Substitutions in a minibinder against a DUF2442 protein

The target is a DUF2442 domain-containing protein from Chitinophagaceae, possibly a single domain of it, and the binder has 86 residues. Every structure here is a computed model, and every binding outcome is a prediction drawn from such models.

Target sequence: MQFPKIISVEALQKYKLNLLFSDGTEGVYDVEDIAGKGVFKIWDVDENFFKVFINRESGAISWPGEIDIDTINAYCTIKKISPENCFQKQVKYAADQ

Starting binder: ERIRMFVDIVRLRKDGGEIRYEVDVYIRFGENVLDFTRDFLPDDDGKLLEAARIIRDFLRELGKDPQIINYFANQFQRKVIRAFDQ

Structure prediction before any mutation:
Amino acid sequence: MQFPKIISVEALQKYKLNLLFSDGTEGVYDVEDIAGKGVFKIWDVDENFFKVFINRESGAISWPGEIDIDTINAYCTIKKISPENCFQKQVKYAADQ
Amino acid sequence: ERIRMFVDIVRLRKDGGEIRYEVDVYIRFGENVLDFTRDFLPDDDGKLLEAARIIRDFLRELGKDPQIINYFANQFQRKVIRAFDQ
């Protein structure tokens, strides 16, 4: 199955990213909810948040040090849809009650 | 076929007040199952990355699209780090 691919990423400010996808979708993705936690503590050191790039092999939104986030949550957030509605046949997360 | 992932997190307080988390991961795709447990101290980033790699390797072996692999690994990481944030 083919999901829209990320074309560009730009850090606007902590913790907002401007994202452009292959289907023309563009929007701001806010990751403040995970900032300062676990592996993402690196975003608060120096200007590391602004060193974001697209990993060509994985397709993930990435930072130096093997830190990344997926593009499916990002795309679905910008489009205001749930991943289940976006990929019901391909993705099911039977988590948390 | 759908990928189903369950992440169960139990916060444990040991004698002496040390807090740790027991994290159980169960992923199923058809007849293929990944089931493992890891104990975490609240700031064990290395073990979090190691556990995420286990999930990635399982899904990669099943031939899943990298974007799907990234999604599940990131969902796991987010759930665990949010539990540590209490």
């Amino acid at each position: 199955m083919q999901f829209p691919k990320i074309i560009s990423v730009e850090a606007l400010q902590k913790y907002k990213l401007n994202l452009l996808f292959s289907d023309g979708t563009e929007g701001v993705y806010d990751v403040e909810d995970i900032a300062g936690k676990g592996v993402f503590k690196i975003w608060d050191v120096d200007e590391n948040f602004f060193k974001v790039f697209i990993n060509r092999e994985s397709g993930a939104i990435s930072w130096p040090g093997e830190i990344d986030i997926d593009t499916i949550n990002a795309y679905c957030t910008i489009k205001k849809i749930s991943p289940e509605n976006c990929f019901q046949k391909q993705v099911k997360y039977a988590a948390d009650q | 076929e759908r990928i189903r992932m369950f992440v169960d997190i139990v916060r444990l307080r040991k004698d002496g007040g040390e807090i740790r988390y027991e994290v159980d991961v169960y992923i199923r795709f058809g007849e293929n199952v990944l089931d493992f447990t890891r104990d975490f101290l609240p700031d064990d980033d290395g073990k979090l990355l190691e556990a995420a790699r286990i999930i990635r390797d399982f899904l990669r072996e099943l031939g899943k699209d990298p974007q799907i692999i990234n999604y599940f690994a990131n969902q796991f990481q987010r759930k665990v780090i949010r539990a540590f944030d209490q």

The binder rests mainly on its second helix, which runs from Gln67, against the target's Phe3 and Ile72, to Ile81, against the target's Ile34, Lys37, Gly38 and Phe40. Its first helix touches the target's Gly38 and Val39 and forms salt bridges with Glu66 and Asp68, while its first strand lies near the target's C-terminal end. Each variant is built on and compared with the best design so far, called the template.

Variant 1. Basically, F6R with K79A leaves predicted binding where it is. In the first strand, Phe6 gives up its packing on the target's Ala94, and in the second helix, Lys79 loses its salt bridge to the target's Asp96. Neither replacement finds a steady partner and the pose shifts, so those contacts appear dispensable. The template stays.

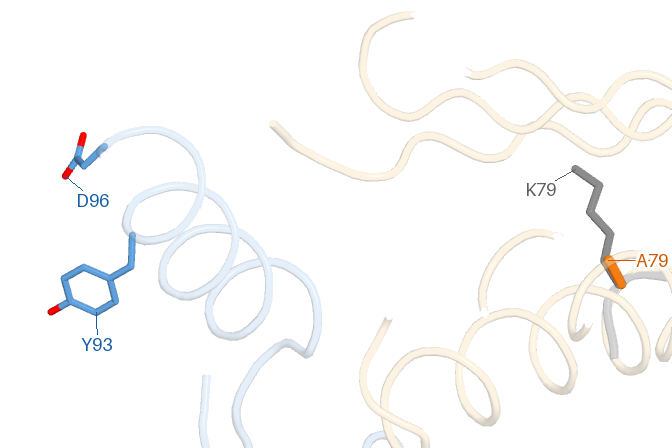
K79A near the target's Tyr93 and Asp96, with the old side chain gray, the new one orange and target residues blue. These views use one predicted model apiece and draw its polar contacts as dashes; the text counts only contacts that most of the models share.

Variant 2. L49G, N74F and I81W together seem to diminish predicted affinity sharply. In the template, Leu49 lies against the target's Val39, Asn74 against Ile69 and Asp70, and Ile81 against the patch around Phe40. The variant cannot be placed reliably. Removing one side chain and enlarging two others plausibly spoils the fit, but the blame cannot be divided.

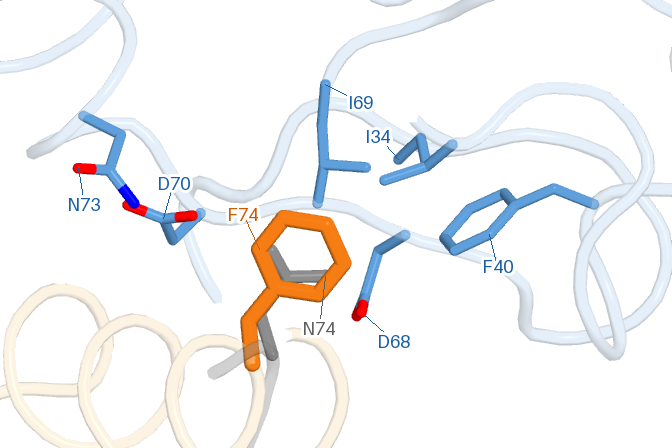
N74F among the target's Phe40, Asp68, Ile69 and Asp70.

Variant 3. With D45N installed, the design is predicted to be a superior binder. This first-helix residue still rests on the target's Gly38 and Val39, but now also hydrogen bonds to their backbone. Asparagine is about the size of aspartate, yet it is uncharged and can donate hydrogen bonds, which probably suits this exposed backbone. The variant becomes the template.

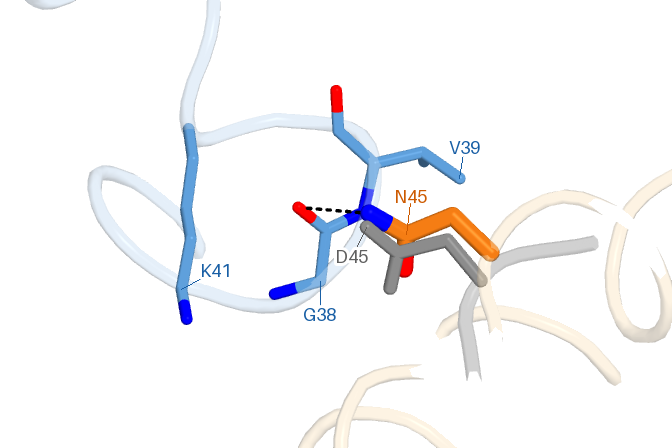
D45N beside the target's Gly38, Val39 and Lys41.

Variant 4. R4K, F29K and R78N probably make a worse binder, according to the model. Arg4 only grazes the target, and Phe29 has no steady contact. Arg78, in the second helix, hydrogen bonds to the target's Tyr29, whereas the shorter asparagine keeps only the packing on Ile34. That lost bond is a likely cost, though a lysine in place of Phe29 could also unsettle the binder's fold.

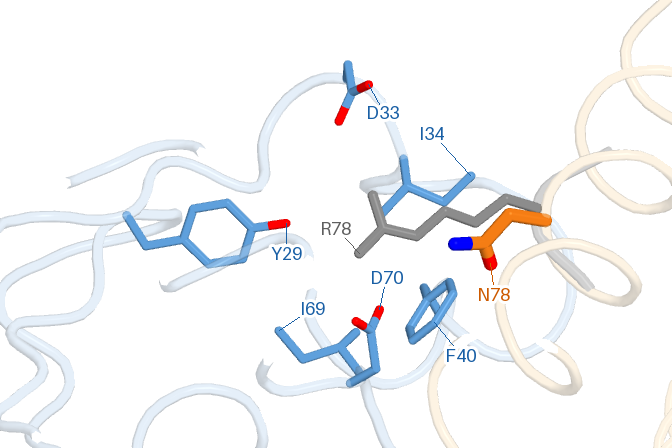
R78N near the target's Tyr29, Asp33 and Ile34.

Variant 5. N45Q, N70Y and D85Y push predicted binding steeply downward. Gln45 loses the backbone bonds of Asn45, Tyr70 loses the bond from Asn70 to the target's Ser58 backbone, and Tyr85 no longer reaches the target's Lys37. The pose shifts, also breaking the salt bridge from Arg56 to the target's Asp68. Larger side chains may not fit these spots, though none is tested alone.

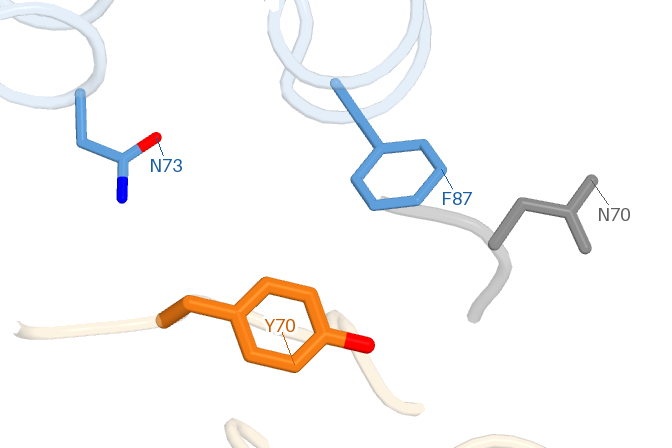
N70Y with the target's Asn73 and Phe87, the old binder laid onto the new pose.

Variant 6. R4Q with N70D seems to lower computed affinity. Position 4 loses only a glancing contact. The binder's new Asp70 loses the hydrogen bond to the target's Ser58 backbone and brings a negative charge close to the target's Asp68. Repulsion and the missing donor are the likely causes, and new hydrogen bonds from the binder's Gln67 and Asn74 do not make up the difference.

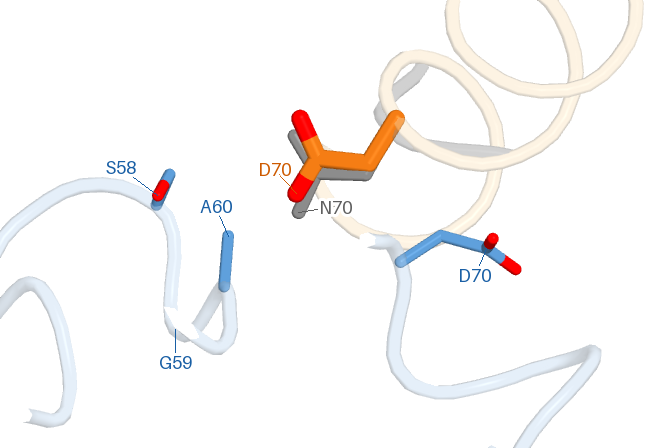
N70D beside the target's Ser58, Gly59, Ala60 and Asp70.

Variant 7. With R4E installed, the design is expected to be an equivalent binder. Arg4 merely brushes the target's Lys92, and glutamate forms no steady salt bridge with it despite the opposite charge. This tolerance suggests that the losses in variants 4 and 6 arise away from position 4.

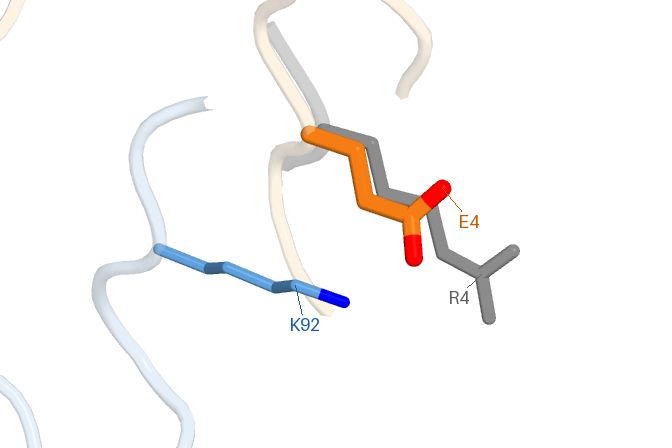
R4E near the target's Lys92.

Variant 8. The prediction for L49K, R53H and N74R is a far worse binder, and no dependable pose emerges. The substitutions put a charge where Leu49 meets the target's Val39, shorten the salt-bridge partner of the target's Glu66, and replace Asn74, which bonds to the target's Asp68 backbone. Any could be responsible, although positions 49 and 74 also change in variant 2, which fares similarly.

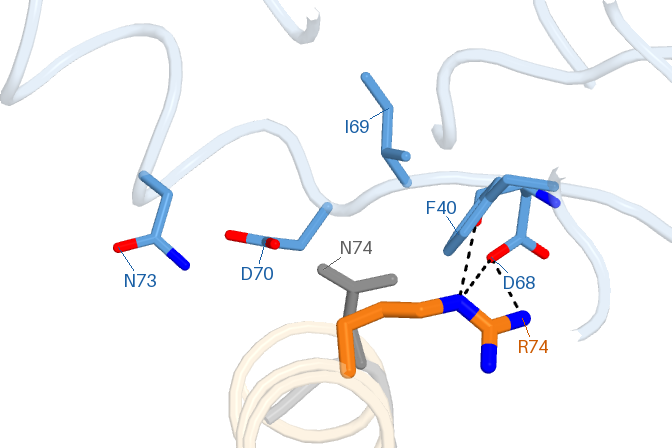
N74R among the target's Phe40, Asp68, Ile69 and Asp70.

Variant 9. F6R with Q77I moves predicted binding upward. Arg6 trades packing on the target's Ala94 for packing on Asp96. In the second helix, Gln77 hardly reaches the target's Asp68, whereas Ile77 settles against Phe40. A hydrophobic side chain on an aromatic ring is the likelier source of the gain, since F6R brings none in variant 1, but Q77I is not tested alone. Both enter the template.

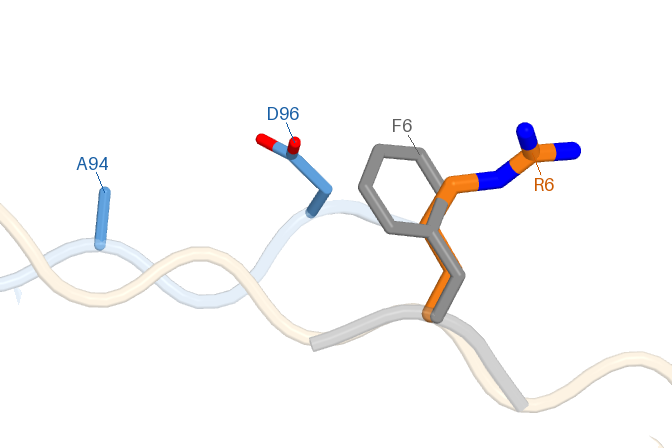
F6R near the target's Ala94 and Asp96.

Variant 10. R2V and A52Q seem to leave predicted affinity intact. Val2, in the N-terminal loop, leans on the target's Lys92 as arginine does, and Gln52, in the first helix, only skims Asp68. Little changes at the interface, and the template stays.

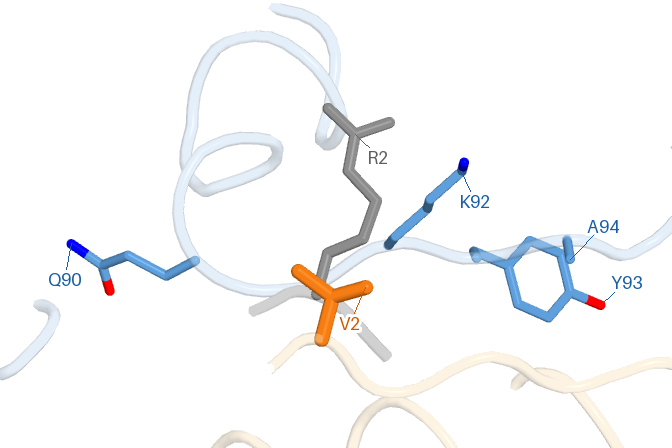
R2V near the target's Gln90, Lys92 and Tyr93.

Variant 11. Carrying I3V, V25N and Q67A, the design should bind about as well in the model. Position 3 moves from the target's Tyr93 to Val91, and position 25 stays clear of the target. Ala67 keeps the packing on the target's Phe3 and Ile72 but loses the hydrogen bond to the Pro4 backbone. That bond may matter little, or a new salt bridge from Arg78 to the target's Asp70 may offset it.

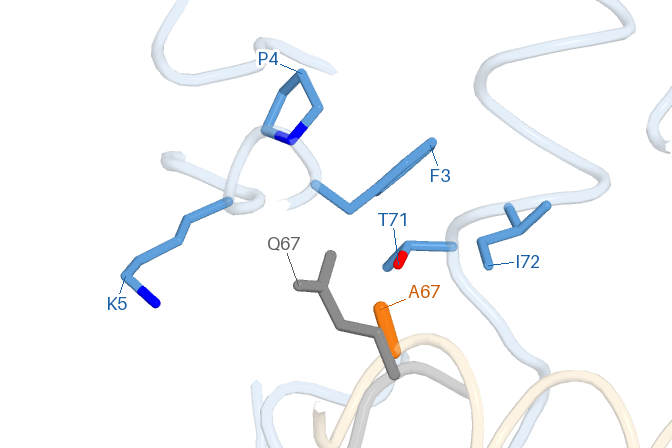
Q67A beside the target's Phe3, Pro4 and Ile72.

Variant 12. I81K probably makes a much worse binder, with the model finding no reliable pose. Ile81 sits among the target's Ile34, Lys37, Gly38 and Phe40. Lysine would bring a positive charge into this largely nonpolar patch, next to another lysine. As a lone substitution, it singles out position 81 as a likely anchor.

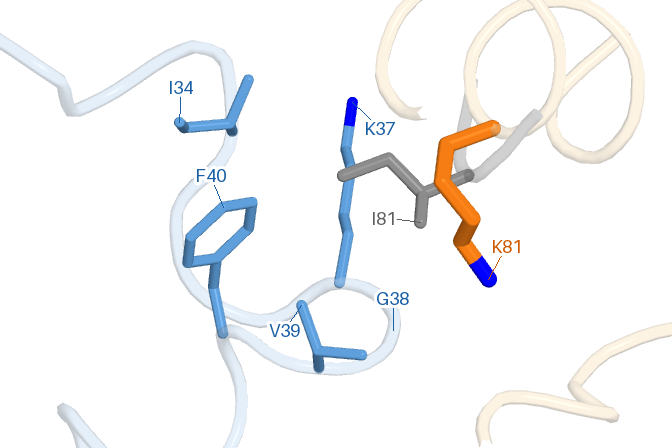
I81K among the target's Ile34, Lys37, Gly38 and Phe40.

Variant 13. Basically, R56K does not move predicted binding. Lysine keeps the first helix's salt bridge to the target's Asp68, so either long, positive side chain appears to serve. The template retains arginine.

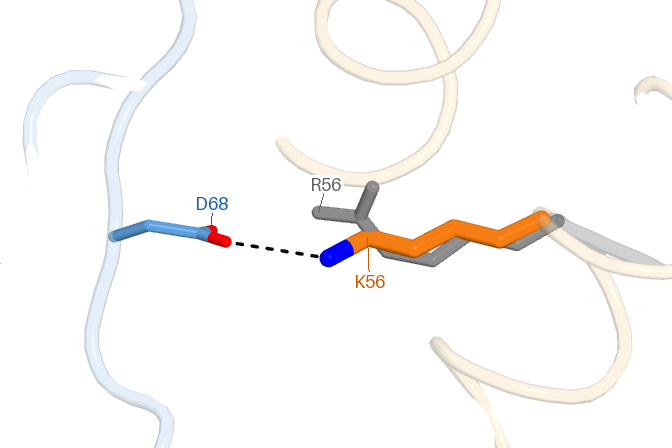
R56K beside the target's Asp68.

Variant 14. R28S seems to preserve computed affinity. Neither side chain at this second-strand position has a steady target contact. Elsewhere, the binder's Tyr71 and Gln75 pick up contacts with the target's Val91 and Tyr93, without evident benefit.

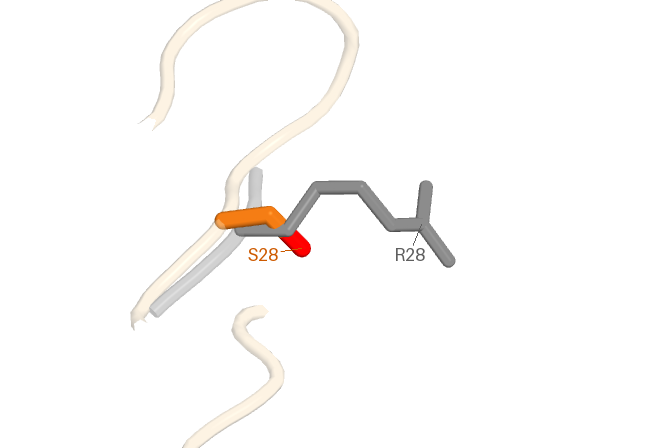
R28S, with no target residue close enough to draw.

Variant 15. With V25N alone, the design is predicted to be a comparable binder. This second-strand position stays off the interface, as in variant 11. The binder's Asn45 loses touch with the target's Gly38, a change that the contacts at position 25 do not explain.

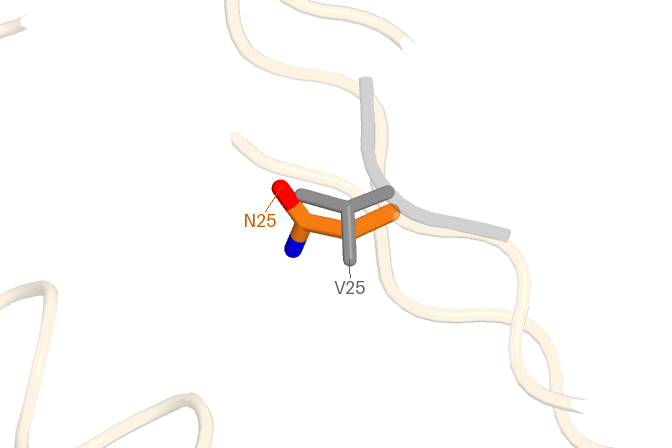
V25N, with no target residue close enough to draw.

Variant 16. I3L with D65N is probably a neutral change in the model. Position 3 exchanges packing on the target's Tyr93 for a hydrogen bond between its own backbone and that of Lys92. Position 65, in a loop, loses a faint contact with the target's Gln2. Both appear peripheral, and the template stays.

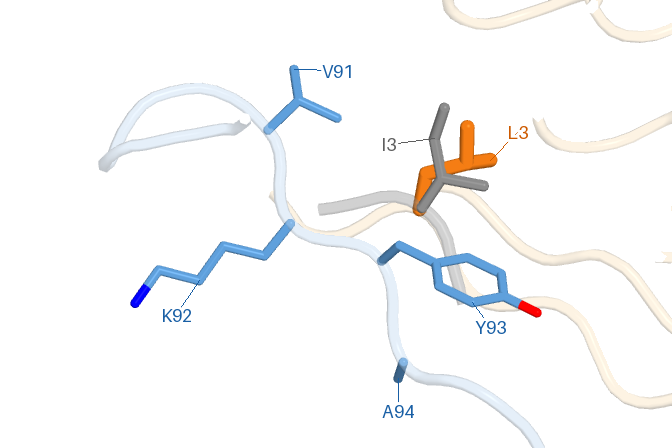
I3L near the target's Val91, Lys92 and Tyr93.

Variant 17. R2E and I3M push predicted binding neither up nor down. Packing on the target's Lys92 and Tyr93 gives way to fleeting contacts around Gln90, while the binder's Met5 and Gln75 take over on Tyr93. Contacts at this end appear to rearrange at little cost.

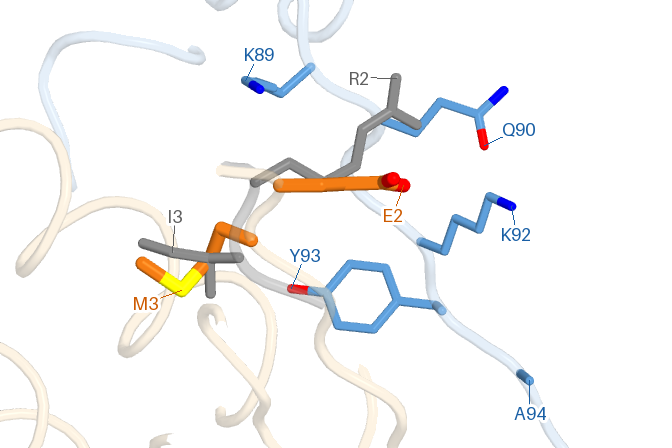
R2E and I3M near the target's Gln90, Lys92 and Tyr93.

Variant 18. V7I, Y26V and F84W seem to enhance predicted affinity. Strand positions 7 and 26 have no steady target contact before or after. Near the end of the second helix, the larger Trp84 reaches the target's Gly38, which Phe84 does not. Glycine leaves room for a broad ring against the backbone, which may explain the gain, though the strand substitutions could act through the fold. All three enter the template.

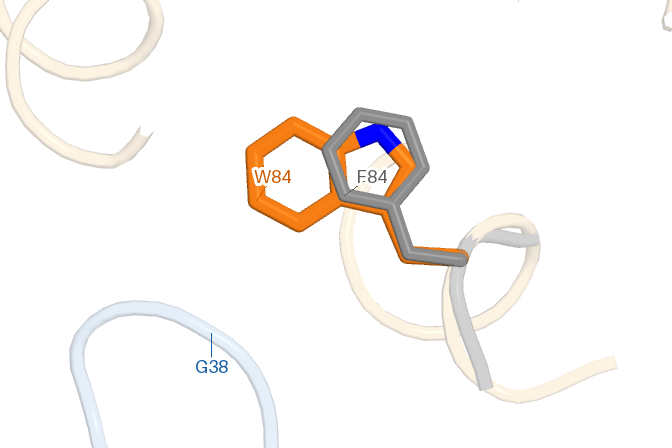
F84W beside the target's Gly38.

Variant 19. With R2N and I81L installed, the design is expected to be an inferior binder. Position 2 barely meets the target either way. Leu81 holds on to the target's Lys37 and Phe40 but loses Ile34 and Gly38, and the binder's Ile77 comes off Phe40. Arg78 gains a salt bridge to the target's Asp33, while Asn74 loses its backbone bond to Asp68. Since position 2 tolerates earlier changes, leucine's different branching is the likelier cause.

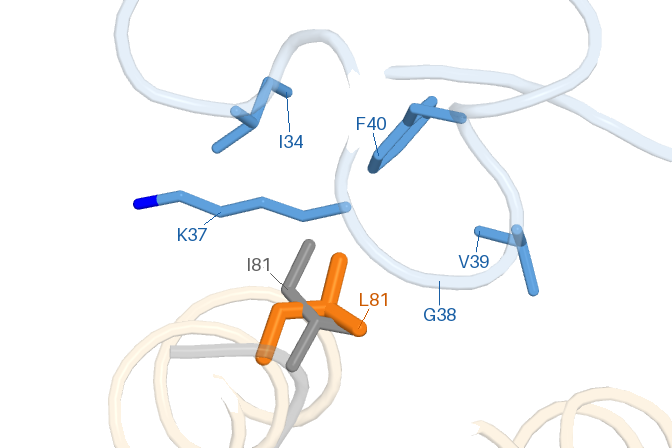
I81L among the target's Ile34, Lys37, Gly38 and Phe40.

The best design is variant 18, which carries F6R, V7I, Y26V, D45N, Q77I and F84W. Its interface is modelled with confidence, and it is predicted to bind far better than the starting design.

Final binder: ERIRMRIDIVRLRKDGGEIRYEVDVVIRFGENVLDFTRDFLPDDNGKLLEAARIIRDFLRELGKDPQIINYFANQFIRKVIRAWDQ

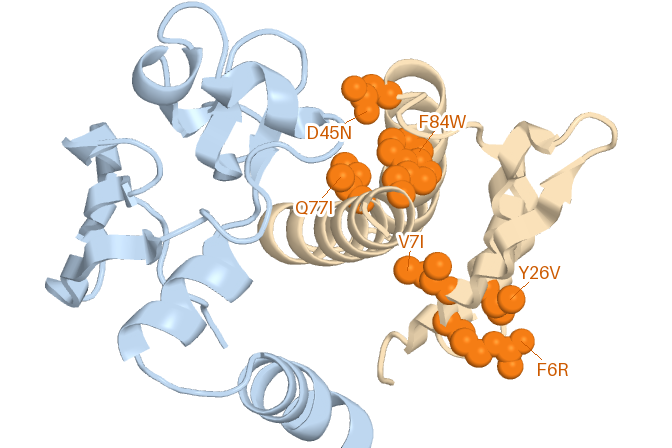
The final complex, with the target pale blue, the binder pale orange and side chains that differ from the start as orange spheres.

For this target, the predictions favor close hydrophobic packing on the patch from Ile34 to Phe40. The clearest need is isoleucine at binder position 81, supported by Ile77 on the target's Phe40, Trp84 on Gly38 and Leu49 on Val39. The binder's Tyr71 and Phe72 also pack near the target's Phe87, but neither is varied.

Around that patch, the models favor short, neutral amides at binder positions 45, 70 and 74, where asparagine bonds to the target's backbone. Only at position 45 is the benefit isolated. Long, positive side chains face the target's acids: Arg53 pairs with Glu66, arginine or lysine at 56 with Asp68, and Arg82 with Asp33. The binder's Arg78 reaches the target's Tyr29, and its Asp85 pairs with Lys37.

The predictions disfavor lysine, and probably even leucine, at binder position 81, and an acid at 45 or probably 70. Less certainly, they disfavor larger side chains at the three asparagines, glycine or lysine at 49, and a shortened 78. Positions 2 to 4, 25 and 28 accept change but offer no evident predicted gain.